Designing a minibinder for a bacterial pyridoxamine 5'-phosphate oxidase family protein

The target sequence, possibly one domain of the protein: MITEALQPCLQGIVPSIMVTCSRGGVPNATVVSQVYEVDSTHVAISNQFFGKTHKNSVENPNALLQVLNPENLEPWILEIYYQRTETEGELFEAMEMQLEAIASMSGMSDVFKLKAADIFEIRSVRKLTEAKEQ

The starting binder, 67 residues long: GKEEILRMLREAMRNYVSELKELHVSMLRPSDVAKAEQRAKDAHERVYDLPLKAGGKGLIDAIYSVQ

Modelled complex:
């Protein structure tokens, strides 16, 4: 479900926003600098801290991801579902390379270390509903 | 000035993030998702109206400020 229209949103030019919930439904929002295309139906999120976002994802696999098209500032909503975590392998190494490139673009090269990749299945992709014509 | 615009952008971004949380909660249980989507869209538009005055770096700063 990752189309050519969505590709600009996944280049790390503008950070994305990810929302997860605990088992009890308490929402948490965090900023993610990397949303990596694994294939047309999966994305990987860098997991640098094993914090609340990861804990929530394990307890409640449903998450929301807001990505922004940097060319027109159009927001896209992805409904995603946690599958697994990886700490090594070809995907992990590819994510490390992209994360370094993203950090280089933002001038924050010494801050981002990839500790784990959290893999999510994409359940839906849509633009936010427009209240009025632009 | 610029500092006032940046302050307004950070506040608008915090409000948008709050609406995204509510949107996700609405998707997880019986509720009016269309209304939650509209609220999130409106909050996004309030952020969007400010970036040209604050510049692209201001937008990125505001996003990271919600952590």
């Amino acid at each position: 479900m990752i189309t050519e229209a969505l590709q600009p949103c996944l280049q790390g030019i503008v950070p994305s926003i990810m929302v997860t919930c605990s088992r009890g439904g308490v929402p948490n929002a965090t900023v993610v600098s990397q949303v990596y295309e694994v294939d047309s139906t999966h994305v990987a999120i860098s997991n640098q801290f094993f914090g609340k976002t990861h804990k929530n994802s394990v307890e409640n696999p449903n998450a929301l991801l807001q990505v922004l098209n940097p060319e027109n500032l159009e927001p896209w909503i992805l409904e995603i579902y946690y599958q697994r975590t990886e700490t090594e392998g070809e995907l992990f190494e590819a994510m490390e390379m992209q994360l370094e490139a993203i950090a280089s673009m933002s001038g924050m090269s010494d801050v981002f270390k990839l500790k784990a990749a959290d893999i999510f299945e994409i359940r839906s992709v849509r633009k936010l509903t427009e209240a009025k014509e632009q | 000035g610029k500092e006032e615009i940046l302050r307004m952008l950070r506040e608008a971004m915090r409000n948008y993030v709050s609406e995204l949380k509510e949107l996700h909660v609405s998707m997880l249980r019986p509720s009016d998702v269309a209304k939650a989507e509209q609220r999130a869209k409106d909050a996004h538009e309030r952020v969007y109206d400010l970036p040209l005055k604050a510049g692209g770096k201001g937008l990125i700063d505001a996003i990271y400020s919600v952590q």

The site consists mostly of strands, with loops at its edges. Binder helix 1 lies across target I17, V19, L64 and Q66, helix 2 meets target L73, P75, R126 and L128, and helix 3 covers target P15 and V31. All structures and outcomes here are computed, with nothing measured experimentally. Each step mutates the running best, initially the starting binder.

1. What do M27Y, Y48L and I63P do together? They are predicted to diminish binding greatly. The original residues touch target L64 and E79, L73, and P15 and V31, respectively, but the variant cannot be placed reliably. Proline may disrupt helix 3, though its effect is not isolated.

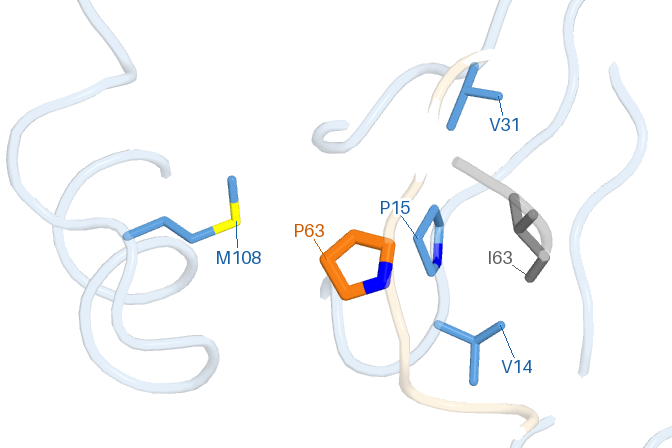
I63P is laid onto the earlier pose, with the old side chain gray, the new one orange, and target V14, P15, V31 and M108 blue. In every panel, a dashed line is a polar contact in that particular model; some don't hold up in repeat predictions, and the text doesn't count them.

2. How do M27K, I63F and Q67N fare? The variant is a poorer predicted binder. Binder K27 forms a salt bridge with target E79, but leaves L64 and sits near the like charge of R126. Binder F63 adds target I17 and L68, while binder N67 hydrogen-bonds to target T30 and the V31 backbone. Repulsion or the ring's bulk may outweigh these gains.

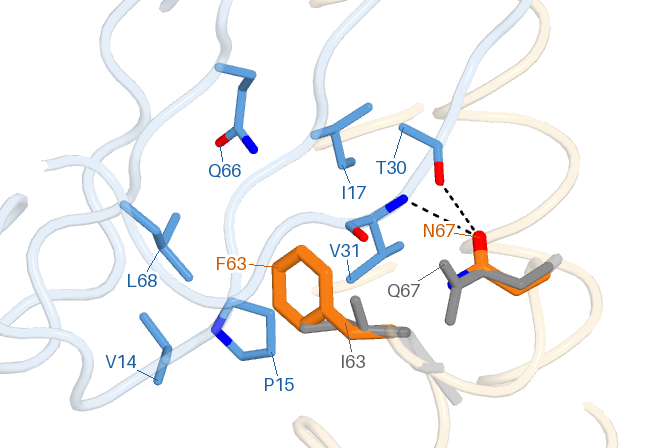
I63F and Q67N are shown with target P15, I17, T30, V31 and L68.

3. What if Q67N comes with L28I and Y48F? Predicted affinity is about the same, so the starting design stays. Binder I28 keeps leucine's contacts with target C21 and N62, binder F48 reaches target L68 as well as L73, and binder N67 repeats its hydrogen bonds. Extra contacts need not add up to an advantage.

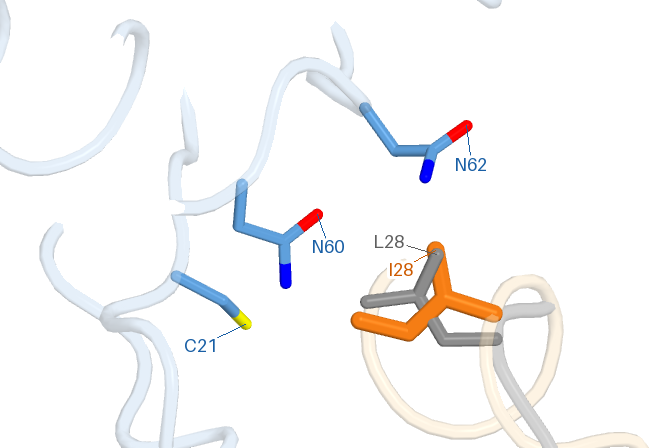
L28I is shown beside target C21, N60 and N62.

4. Where do V25A, M27R, K41E and H44Y lead? The result is far inferior by the score. The replaced residues touch target P27, L64, T129 and P75, among others, so two binder helices change their contact faces at once. With no dependable model of the complex, the cause remains open.

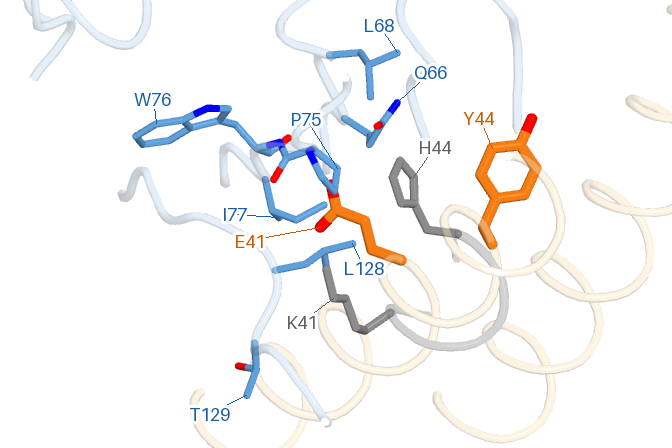
H44Y and K41E are overlaid on the earlier pose near target L68, P75, L128 and T129.

5. What happens with M27E, E37K and I63L? They are expected to hurt binding severely, and no trustworthy pose emerges. Binder E37 originally pairs with target R126, and binder M27 rests against target E79. The mutations could put like charges together at both places, a plausible but unproven cause.

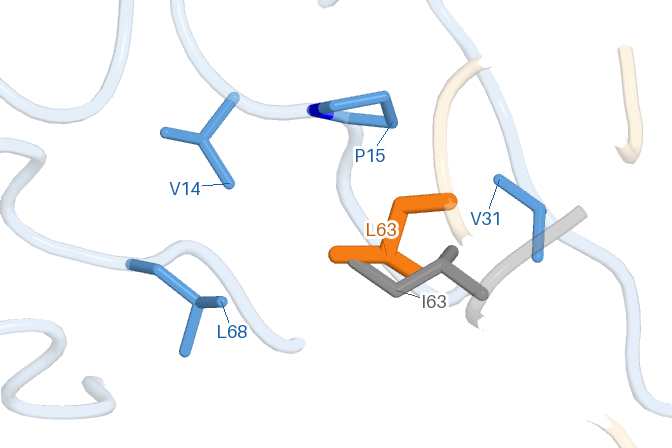
I63L appears with target V14, P15, V31 and L68.

6. How does the binder take V25S, E37T, H44K and I60Q? Predicted affinity is much lower, and the binding arrangement is uncertain. The set removes the charged partner of target R126 and replaces residues resting on target P27, P75 and P15. Those nonpolar proline rings may be poorly served by the new polar side chains.

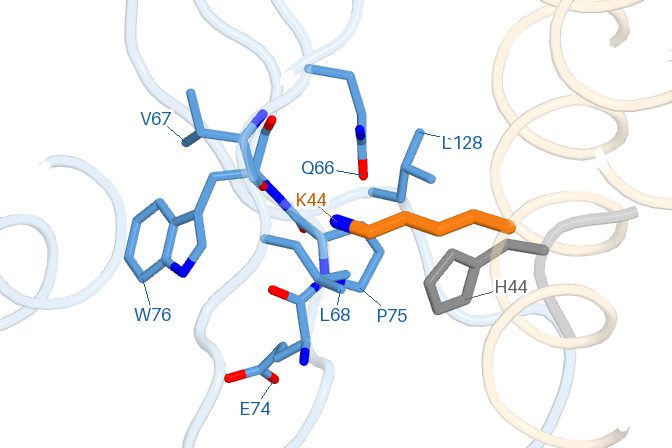
H44K is placed on the earlier pose among target Q66, L68, E74, P75 and L128.

7. What comes of L28N, K41H and H44Y? They are predicted to boost binding, and all three enter the running best. Binder Y44 retains histidine's contact with target P75 and hydrogen bond to the L73 backbone, and its larger ring reaches L68. Binder H41 trades target E130 for L128 and A131, while binder N28 lets go of target C21 and N62. Covering the leucines may help, but no mutation earns sole credit, and H44Y also appears in step 4.

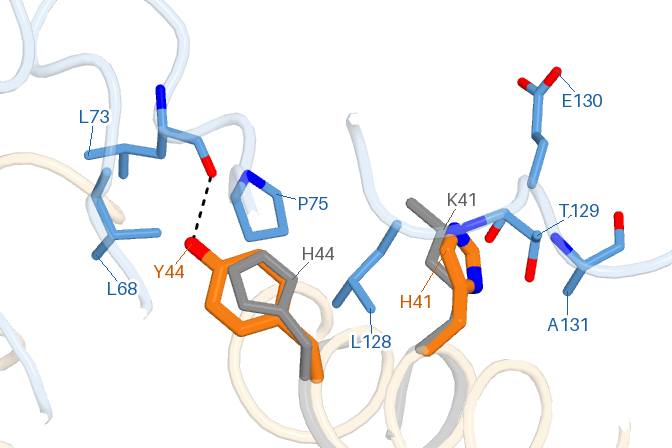
H44Y and K41H are drawn with target L68, L73, P75, L128, T129 and A131.

8. What is the effect of H41I, G55Y and I63F? The variant is inferior by the score. Binder I41 loses target A131, and binder Y55, like the glycine, finds no lasting partner. Binder F63 gains target V14, I17 and L68 but gives up V31. Both sets containing I63F fall behind, suggesting that the ring fits less well than isoleucine.

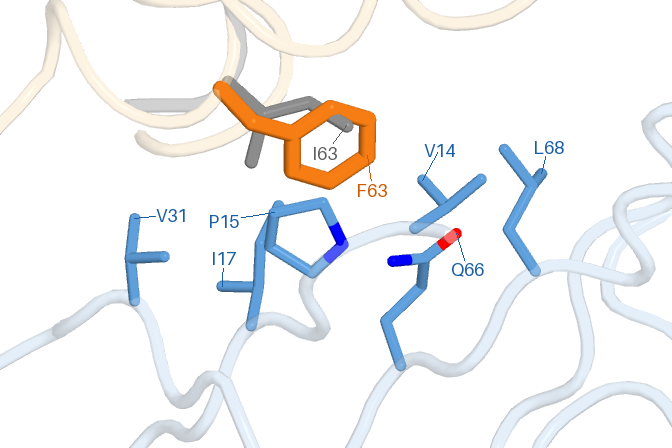
I63F is seen among target V14, P15, I17, V31 and L68.

9. What does Y16L do alone? It makes a far poorer predicted binder. Binder Y16 hydrogen-bonds to target Q66 and lies against both Q66 and L128, whereas leucine only grazes Q66. Tyrosine's reach and hydroxyl group probably suit this partly polar, partly nonpolar spot.

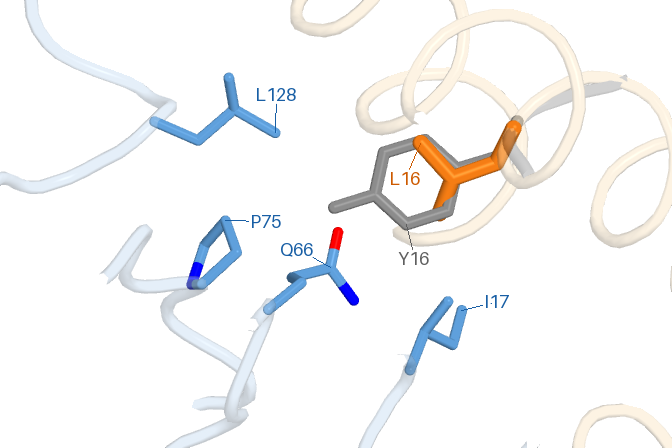
Y16L is shown with target I17, Q66, P75 and L128.

10. How do H24F, H41K and V66A compare with the running best? They leave predicted binding essentially unchanged and are not kept. Binder F24 loses histidine's hydrogen bond to the target N62 backbone but adds C21 to its contacts around V19 and L64. Binder K41 keeps only target L128, and binder A66 drops a faint contact with target V31.

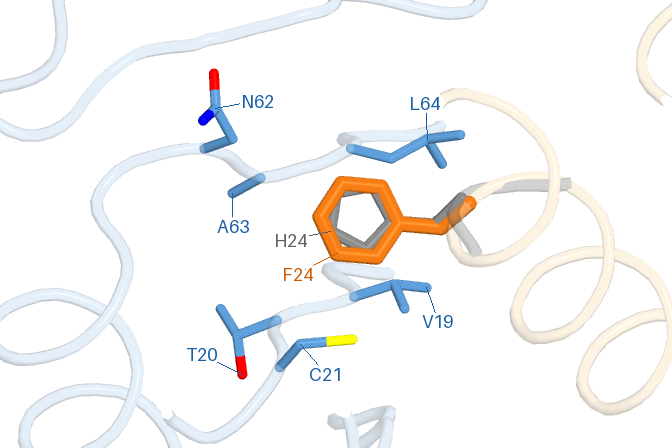
H24F sits among target V19, T20, C21, N62, A63 and L64.

11. Does H41E change the picture? Predicted affinity hardly moves, and histidine stays. Glutamate still touches target L128 and T129, losing only A131. Position 41 appears tolerant, so a negative charge there is unlikely to explain step 4 by itself.

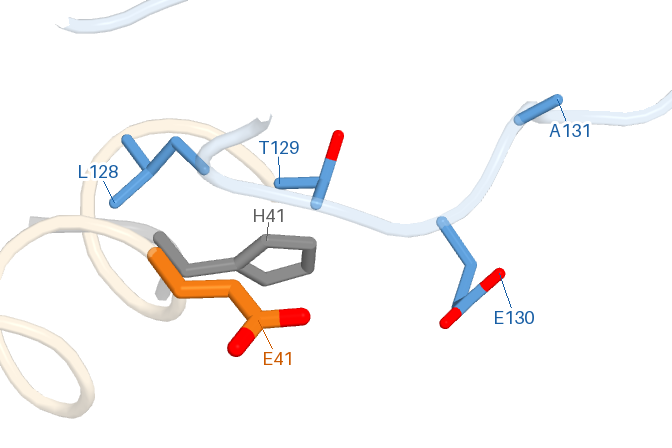
H41E is drawn beside target L128, T129, E130 and A131.

12. And what of H24L? It is roughly level by the score and is set aside. Leucine gives up target N62, hydrogen bond included, but keeps V19, T20, A63 and L64 and adds C21. Nonpolar packing seems able to stand in for that bond.

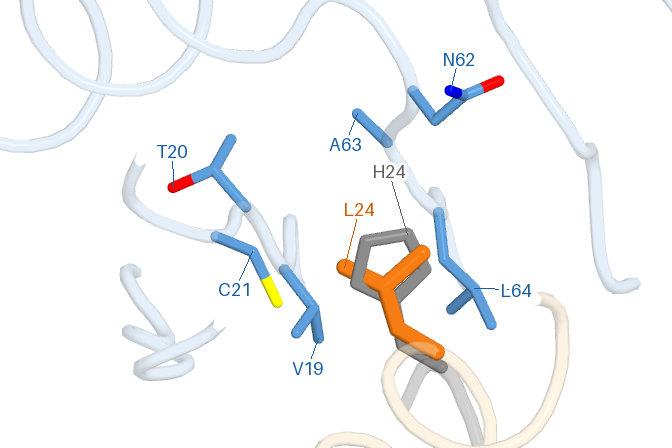
H24L appears with target V19, T20, C21, N62, A63 and L64.

13. What if H24F and H41K come with M27R and G56L? This is a better predicted binder, and all four are carried forward. Binder F24 and K41 repeat their step 10 contacts. Binder R27 leaves target L64 and E79 to brush N60 and N62, while binder L56 lightly meets target I13, V14 and L73, where glycine has no stable contact. Elsewhere, binder E37 gains target L128, and binder Y48 hydrogen-bonds to the target K132 backbone. Comparison with step 10 points toward M27R or G56L without separating them.

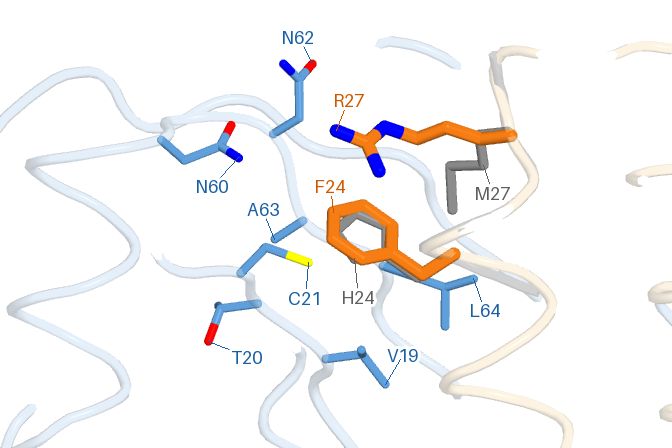
H24F and M27R are shown with target V19, C21, N60, N62 and L64.

14. Does D32E matter? It is expected to make little difference, and aspartate remains. Neither side chain holds a contact with the target, and the charge is unchanged.

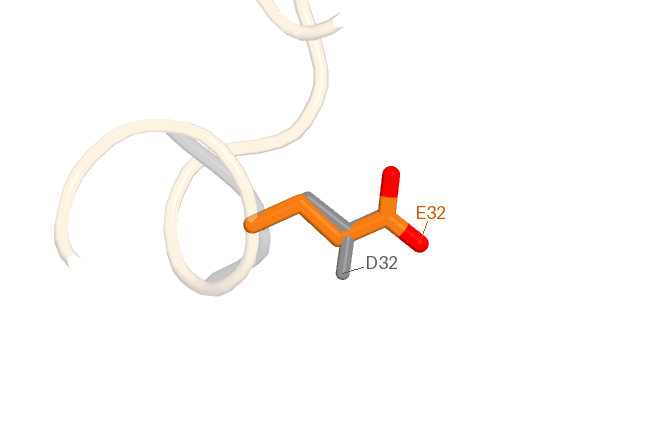
D32E is shown with no target residue near enough to draw.

15. What follows from P51A? Predicted affinity is higher, and the variant becomes the running best. Proline rests on target L73, which alanine only skims, while binder Y64 gains a hydrogen bond to target S33. The local contacts do not explain the gain. Alanine may instead steady helix 2 by restoring the backbone hydrogen-bond donor that proline lacks.

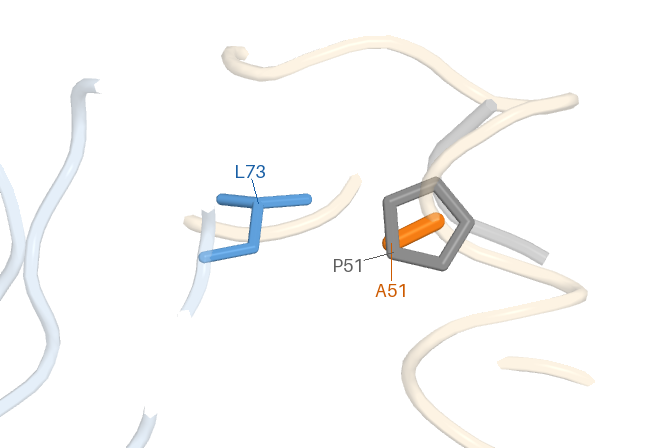
P51A is drawn next to target L73.

16. How does Y64K fare? It is about equal by the score, so tyrosine stays. Lysine keeps target P15 but loses V31 and the hydrogen bond to S33. That bond therefore seems an unlikely source of the gain in step 15.

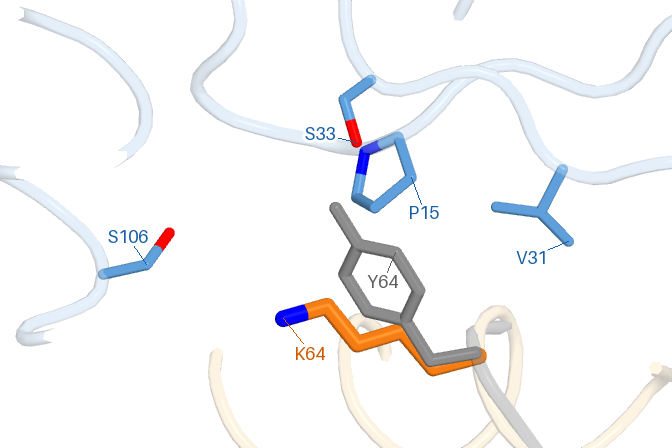
Y64K appears with target P15, V31, S33 and S106.

The overall best comes from step 15 and is a far better predicted binder than the start. It carries H24F, M27R, L28N, H44Y, P51A and G56L, with position 41 back to lysine.

Its sequence: GKEEILRMLREAMRNYVSELKELFVSRNRPSDVAKAEQRAKDAYERVYDLALKAGLKGLIDAIYSVQ

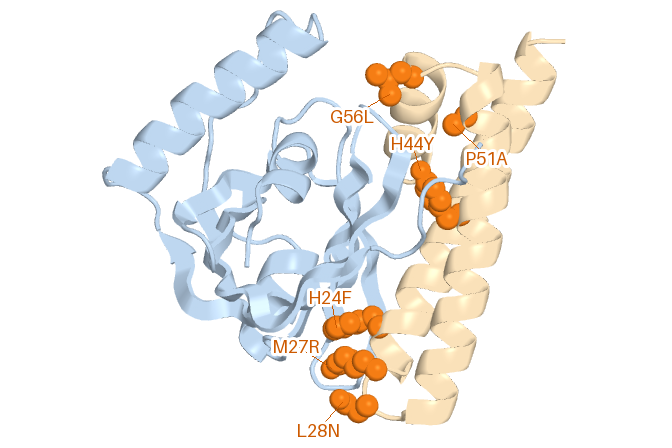
The final complex shows the target in pale blue and the binder in pale orange, with side chains that differ from the start as orange spheres.

The predictions favor a largely nonpolar binder face with a few polar anchors. The clearest is binder Y16, against target Q66 and L128. Binder position 24 accepts histidine, leucine or phenylalanine over target V19 and L64, and position 51 prefers alanine to proline. Evidence from combined mutations supports binder Y44 against target L68 and P75, acidic binder E37 opposite target R126, binder I63 on target P15 and V31, and perhaps binder R27 or L56. Binder positions 32, 41 and 64 tolerate the single mutations tried. The predictions argue against shortening binder Y16 to leucine and, less directly, against helical prolines, phenylalanine at binder position 63, and like charges facing target R126 or E79.